Client: Which surface of the target, a phage protein, does this nanobody cover?

Consultant: It covers helices bearing several positively charged side chains, and a loop with two neighbouring phenylalanines. All the structures and binding outcomes here come from computation rather than measurement.

Client: This is the target sequence: MELKDFTEKEQEQINQGLSTAEISDKEAAKKILALVPEEWIKRIPFFVRGHATTKTVERVAKQYPELYAVAKQQGELPDKEREELRVIMTSIFEEKMNKHKIK

This is the starting nanobody: EVQLLESGGGEVQPGGSLRLSCAASGFTFSDSDMSWYRQAPGKQREWVSTIDTLGLIDYAESVKGRFTISRDNAKNTLYLQMSSLRAEDTAVYYCAKGSDEPQGSPLGYVAYWGQGTLVTVKP

Computed backbone of the complex, before any changes:
Amino acid sequence: MELKDFTEKEQEQINQGLSTAEISDKEAAKKILALVPEEWIKRIPFFVRGHATTKTVERVAKQYPELYAVAKQQGELPDKEREELRVIMTSIFEEKMNKHKIK
Amino acid sequence: EVQLLESGGGEVQPGGSLRLSCAASGFTFSDSDMSWYRQAPGKQREWVSTIDTLGLIDYAESVKGRFTISRDNAKNTLYLQMSSLRAEDTAVYYCAKGSDEPQGSPLGYVAYWGQGTLVTVKP
Repeated sequence: MELKDFTEKEQEQINQGLSTAEISDKEAAKKILALVPEEWIKRIPFFVRGHATTKTVERVAKQYPELYAVAKQQGELPDKEREELRVIMTSIFEEKMNKHKIK
Repeated sequence: EVQLLESGGGEVQPGGSLRLSCAASGFTFSDSDMSWYRQAPGKQREWVSTIDTLGLIDYAESVKGRFTISRDNAKNTLYLQMSSLRAEDTAVYYCAKGSDEPQGSPLGYVAYWGQGTLVTVKP
């Protein structure tokens, strides 16, 4: 059977007509970071911003692996997962601003 | 090989305008933070502006409202539109590619420098 040559996740996606291709971690990170107000990201000095934002997305990938997997799919985030990620990202940025006394 | 080639410098009267360009090659331009720096005679090189890979822009306080940084990723080109120029803006302007690693300072963040283009604001 041709489908048994794929993982169970891939078989489910194929049966649903979804792409099995993933975008890069860099592209997924851009997608997730777009959910945060730009002014919050700009409070991070530019010479450390790339590192700080990378660490934030890595935290999301570790703590919410299923949501991160959705972000790795081609195309726009579905509405449900976009809102869940937005709430998560907002919470992380609020925590960081309080911890580092960044306004 | 990374190359950054600035152009558009010249002489201008106070209150005048100039547009600087930087043609970039040898790296994936859209994946790099890009900056302008400047160095006046006898002074340390100073940061002017950065546009990051998300399109977010930061300016040094001394140039806010007068300078506009932009990038065209399709043309691998960085721009600096300068207006309301003042004598203190006289400097060699450098295009700079940012490091992929965090640094402790704006100057430490530069991985590669261009050759520079001279801007002179005549009194």

How do they meet?

Consultant: I number each chain sequentially, without an antibody scheme. The binder's Trp47 and Thr50 rest against target Phe46, while its Pro106 and Tyr109 cover both Phe46 and Phe47. Binder Asp52 and Asp58 form salt bridges with target Arg49, and binder Leu54 and Leu56 lie along the helices.

Client: Is binding gained or reduced with Thr50Ile and Asp58Lys?

Consultant: Greatly reduced, by prediction. Both CDR2 positions start in contact with the target, but this design has no reliable docking arrangement. Lysine may repel target Arg49 where aspartate attracts it, though isoleucine beside target Phe46 could share the blame. The start remains the running best.

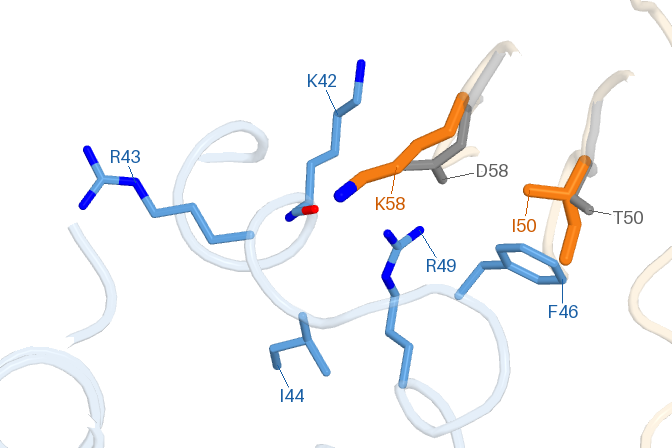
Asp58Lys and Thr50Ile are overlaid on the earlier pose near target Phe46 and Arg49, with old side chains gray, new ones orange and target residues blue. Here and below, any dashes link polar atoms that lie close in one sampled model; the text goes by what most predictions agree on, which may be fewer bonds.

Client: What happens to affinity when Ser30Asp and Gly104Pro are introduced?

Consultant: Predicted affinity rises, and both mutations enter the running best. In CDR1, Ser30 grazes target Lys30, whereas Asp30 has no lasting contact. In CDR3, position 104 brushes target Phe47 before and after, and binder Pro102 gains packing against target Val48. Proline may stiffen the loop, and aspartate may suit the nearby lysines, but neither can be credited alone.

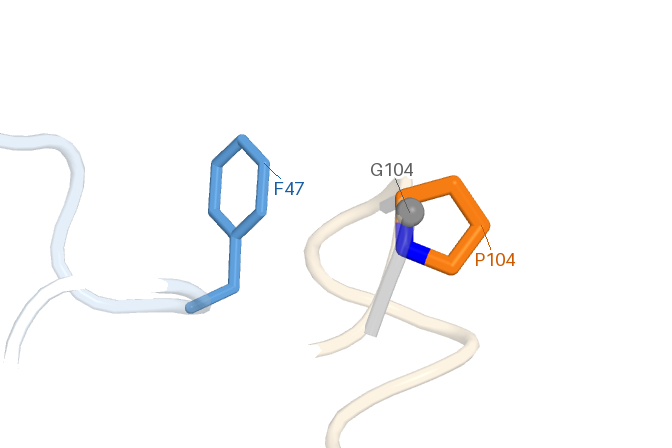
Gly104Pro is shown beside target Phe47.

Client: Does Thr53Asp tend to improve or spoil binding?

Consultant: It tends to spoil predicted binding, so Thr53 stays. This CDR2 threonine skims target Lys30, and aspartate skims both Lys26 and Lys30 without forming a salt bridge. Those contacts don't explain the decline.

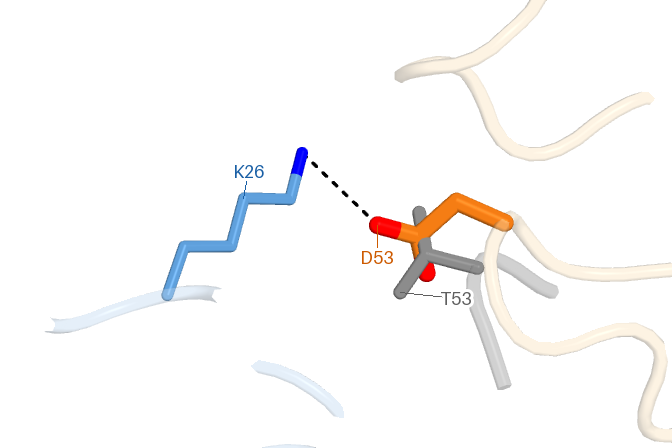
Thr53Asp is shown with target Lys26.

Client: Does Asp52Trp make this a weaker binder?

Consultant: Yes, it is predicted to be far weaker, and is left behind. The mutation removes a CDR2 salt bridge to target Arg49, and no convincing bound structure emerges. A large, neutral ring probably fits poorly where a small acid meets the arginine.

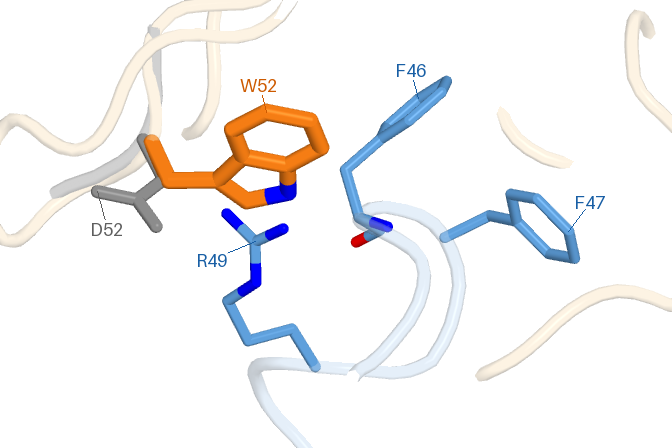
Asp52Trp is overlaid on the earlier pose among target Phe46, Phe47 and Arg49.

Client: If I drop Pro106Tyr from the panel, do I miss a better binder?

Consultant: No, drop it; computed binding declines sharply. Proline in CDR3 sits against both target phenylalanines, while tyrosine only brushes Phe47. The binder also loses Gln103's backbone hydrogen bond to target Phe47, Pro102's packing on target Val48 and a salt bridge from Asp31 to target Lys26. Asp31 instead lies near the target's like-charged Glu27. The bulky ring may be shifting the whole binder.

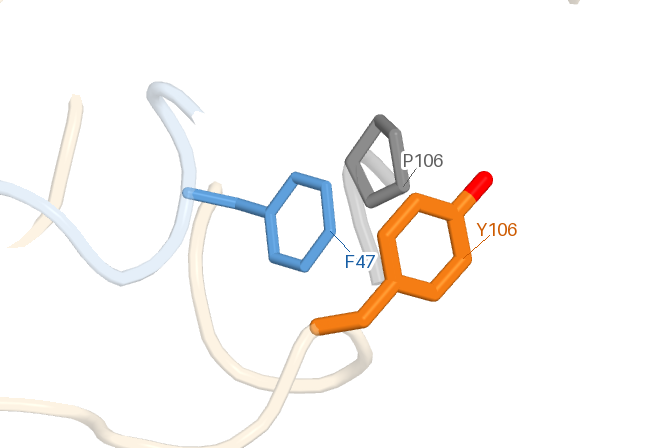
Pro106Tyr appears beside target Phe47, with the old binder laid onto the new pose.

Client: Any binding penalty from Gly55Asn with Ile57Lys?

Consultant: None; they bring a predicted bonus and join the running best. In CDR2, position 55 makes no persistent contact either way, and position 57 keeps its backbone hydrogen bond to target Lys42. A backbone bond can survive a change of side chain, but these contacts leave the gain unexplained.

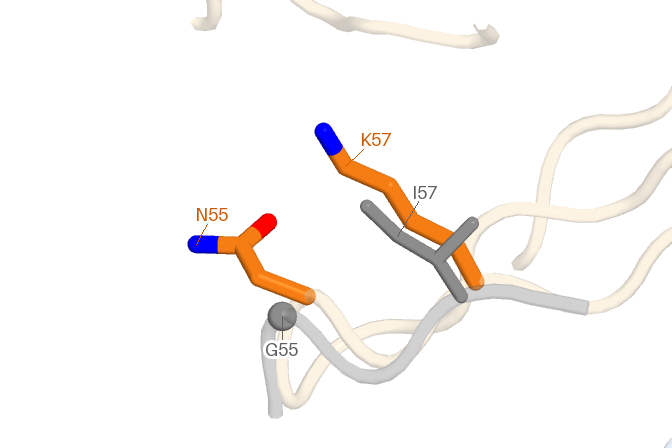
Ile57Lys and Gly55Asn are shown with no target residue close enough to draw.

Client: Is binding gained or reduced with Asp31Tyr and Asp33Trp?

Consultant: Predicted binding is much reduced, so neither is kept. In the running best's CDR1, Asp31 packs and forms a salt bridge with target Lys26, and Asp33 lightly touches target Phe46. The new design cannot be placed with confidence. Lost negative charge or added bulk at either position could be responsible.

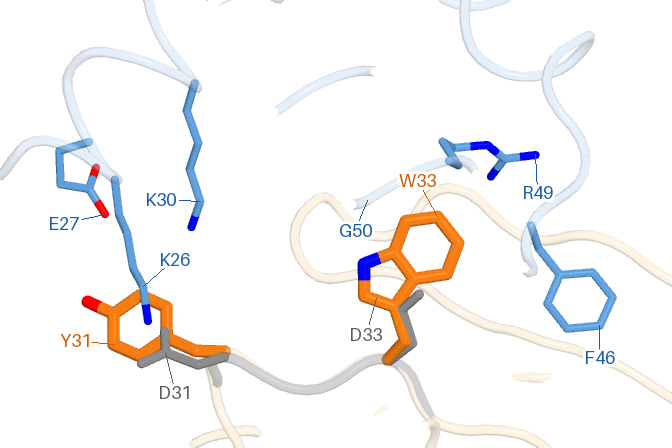
Asp33Trp and Asp31Tyr are overlaid on the earlier pose near target Lys26, Lys30, Phe46 and Arg49.

Client: What happens to affinity with Pro106Asp?

Consultant: Modelled affinity holds about steady, and the running best keeps proline. Aspartate packs against target Phe47 but no longer Phe46, and binder Gln103 loses its backbone bond. Meanwhile, binder Pro102 trades target Val48 for Gly50, and binder Pro104 gains target His51. CDR3 seems able to compensate around a small residue in a way it cannot around tyrosine.

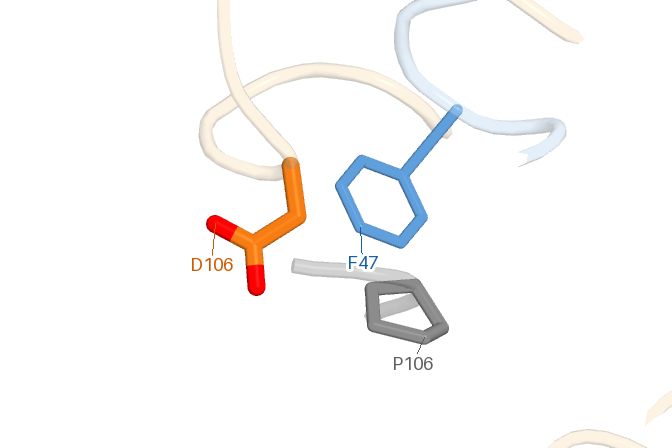
Pro106Asp appears beside target Phe47, with the old binder laid onto the new pose.

Client: Do Asp52Glu and Asp58Thr together tend to improve or spoil binding?

Consultant: They are predicted to spoil it badly, with no dependable pose, and both are discarded. Each alters a salt-bridge partner of target Arg49: glutamate keeps the charge but reaches farther, while threonine is neutral and branched. The geometry around that arginine may be exacting, though the two effects can't be separated.

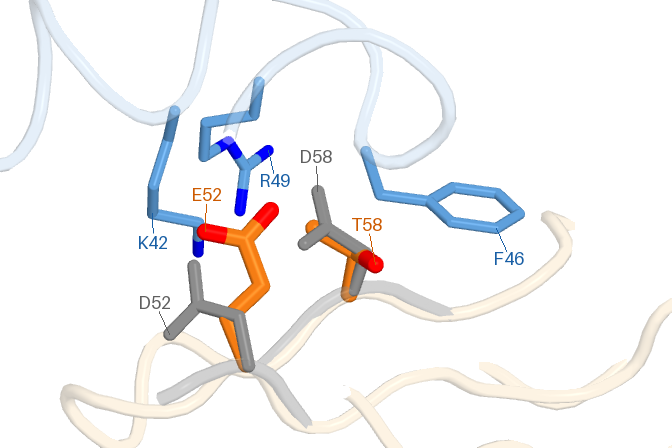
Asp58Thr and Asp52Glu are overlaid on the earlier pose near target Lys42, Phe46 and Arg49.

Client: Do Asp31Asn and Thr50Leu make the binder weaker?

Consultant: No, expected binding is about the same, and the running best stands. Asn31 loses the salt bridge and only grazes target Lys26, while Leu50 rests on target Phe46 as threonine does. Binder Asp52 also loses its bridge to target Arg49. New contacts may offset this: target Lys26 gains a backbone hydrogen bond from binder Asp30 and packing from Leu54, and binder Asp58 settles against target Lys42.

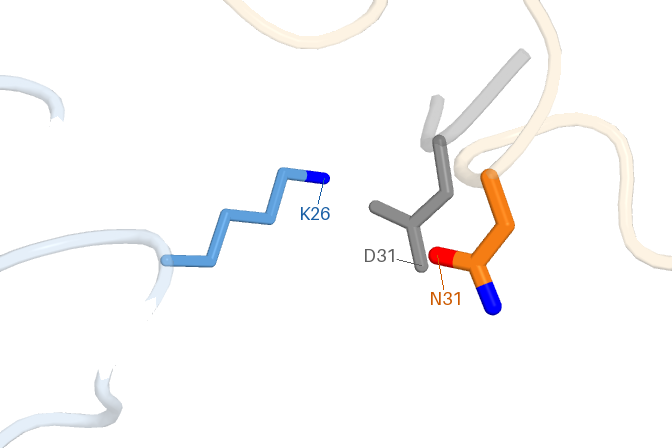
Asp31Asn is shown with target Lys26.

Client: Would dropping the design with Thr50Tyr and Pro106Met mean missing a better binder?

Consultant: No, drop it; predicted binding falls steeply. Thr50 and Pro106 both meet the target's phenylalanine loop, and with their larger replacements the binder has no clear placement. Crowding is plausible at either site, even though both newcomers can pack well against aromatic rings.

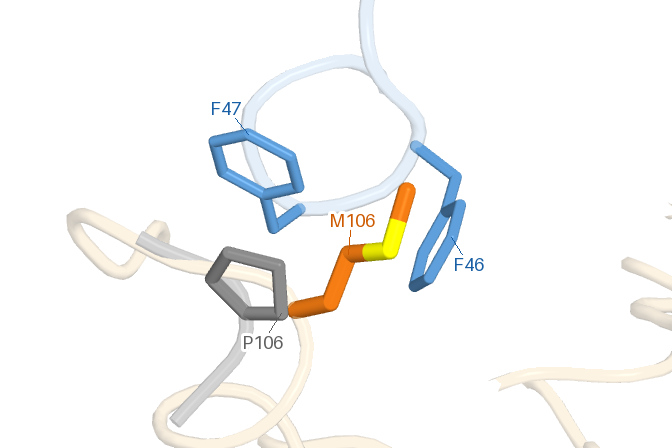
Pro106Met is shown with target Phe46 and Phe47.

Client: Any binding penalty from Asp58Glu?

Consultant: Yes, a predicted penalty, so it isn't adopted. Glutamate retains the salt bridge to target Arg49, so the contacts alone don't account for it. Its extra methylene may make the same pairing more strained.

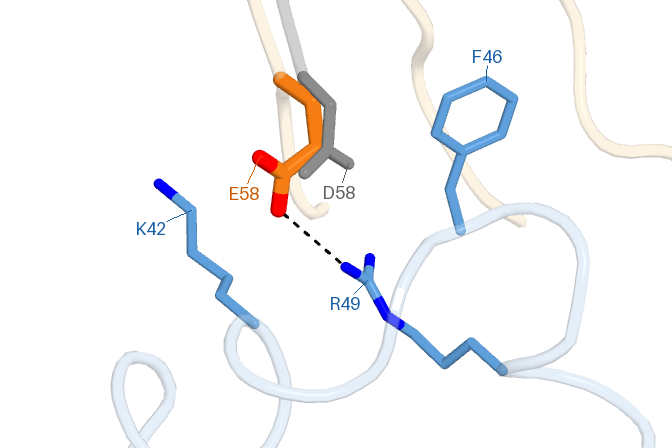
Asp58Glu is shown among target Lys42, Phe46 and Arg49.

Client: Is binding gained or reduced with Asp58Asn?

Consultant: Gained, in the prediction, and Asn58 joins the running best. The salt bridge to target Arg49 becomes a hydrogen bond. Asparagine keeps aspartate's size without its charge, so I infer that short, polar geometry matters more here than charge, perhaps because binder Asp52 already offers the arginine an acid.

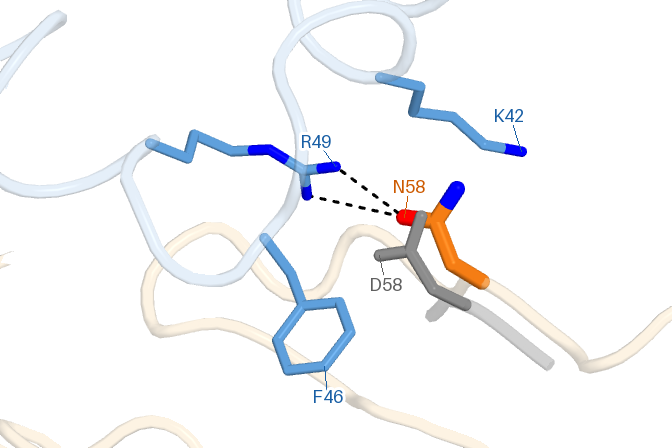
Asp58Asn is shown among target Lys42, Phe46 and Arg49.

Client: What happens to affinity when Asp100Lys and Tyr109Asn go in?

Consultant: Computed affinity falls a long way, and neither carries forward. In CDR3, Asp100 has no stable target contact, while Tyr109 lies against both phenylalanines. The mutated binder finds no trustworthy pose. Losing aromatic packing is a plausible cause, but adding positive charge near this basic surface could also hurt.

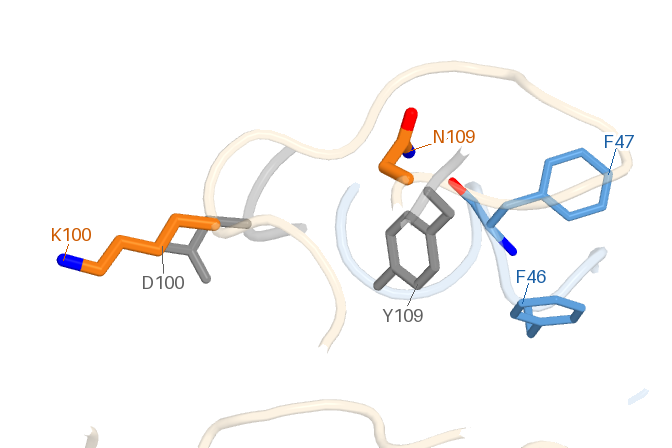
Tyr109Asn and Asp100Lys are overlaid on the earlier pose near target Phe46 and Phe47.

Client: Does Asn58Trp with Pro106Met tend to improve or spoil binding?

Consultant: It spoils modelled binding severely, leaving the running best as it is. The mutations replace a hydrogen-bond partner of target Arg49 and the compact ring against the phenylalanines, and the resulting pose is uncertain. Bulk may be the trouble, but Pro106Met never appears alone, so its share is unknown.

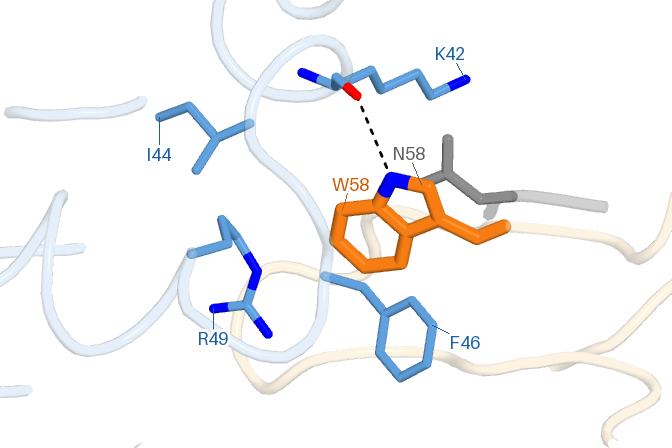
Asn58Trp is shown with target Lys42, Ile44, Phe46 and Arg49.

Client: Do Thr50Val and Gln103Asp make a weaker binder?

Consultant: Yes, a far weaker one by prediction, with no settled pose, so both are set aside. Valine replaces threonine's hydroxyl with a methyl beside target Phe46. Gln103 bonds to target Phe47 through its backbone, which aspartate could in principle also do. The old contacts don't explain so large a loss.

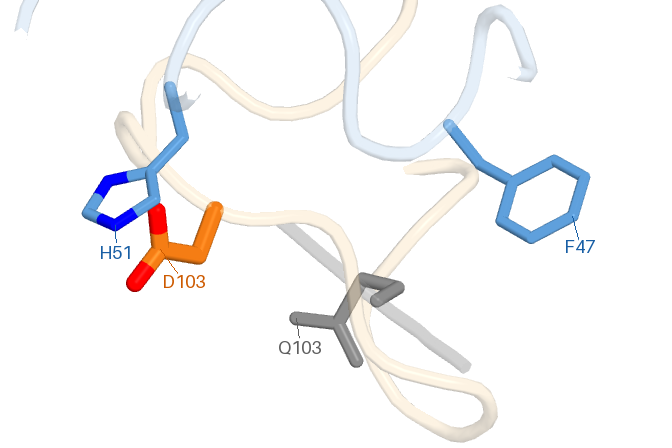
Gln103Asp is overlaid on the earlier pose near target Phe47 and His51.

Client: Which design ranks highest overall?

Consultant: The one carrying Ser30Asp, Gly55Asn, Ile57Lys, Asp58Asn and Gly104Pro. Its predicted binding is far better than the start's, with moderate confidence in the modelled interface.

Its sequence is: EVQLLESGGGEVQPGGSLRLSCAASGFTFDDSDMSWYRQAPGKQREWVSTIDTLNLKNYAESVKGRFTISRDNAKNTLYLQMSSLRAEDTAVYYCAKGSDEPQPSPLGYVAYWGQGTLVTVKP

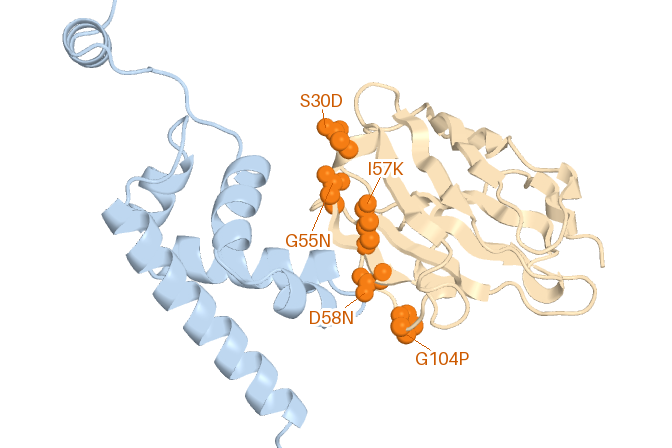
The whole final complex shows the target in pale blue and the binder in pale orange, with side chains that differ from the start as orange spheres.

Client: What does this target want from a binder?

Consultant: The predictions favor covering target Phe46 and Phe47 with the binder's aromatic Trp47 and Tyr109 and compact Thr50 and Pro106, supported by Gln103's backbone bond. Aspartate at 106 is tolerated, as is leucine at 50 alongside Asp31Asn. At target Arg49, they favor short polar partners: an acid at binder position 52 and a neutral amide at 58.

Along the helices, the favored binder packs with Leu54 and Leu56, pairs Asp31 with target Lys26 and bonds its position 57 backbone to target Lys42. The pairs Asp30 with Pro104 and Asn55 with Lys57 are also favored, despite little side-chain contact.

The predictions argue against large rings at binder positions 52 and 106, aspartate at 53 and glutamate at 58. Less certainly, since the evidence comes from paired mutations, they discourage lysine or tryptophan at 58, large rings at 31, 33 and 50, and giving up the aromatic ring at 109.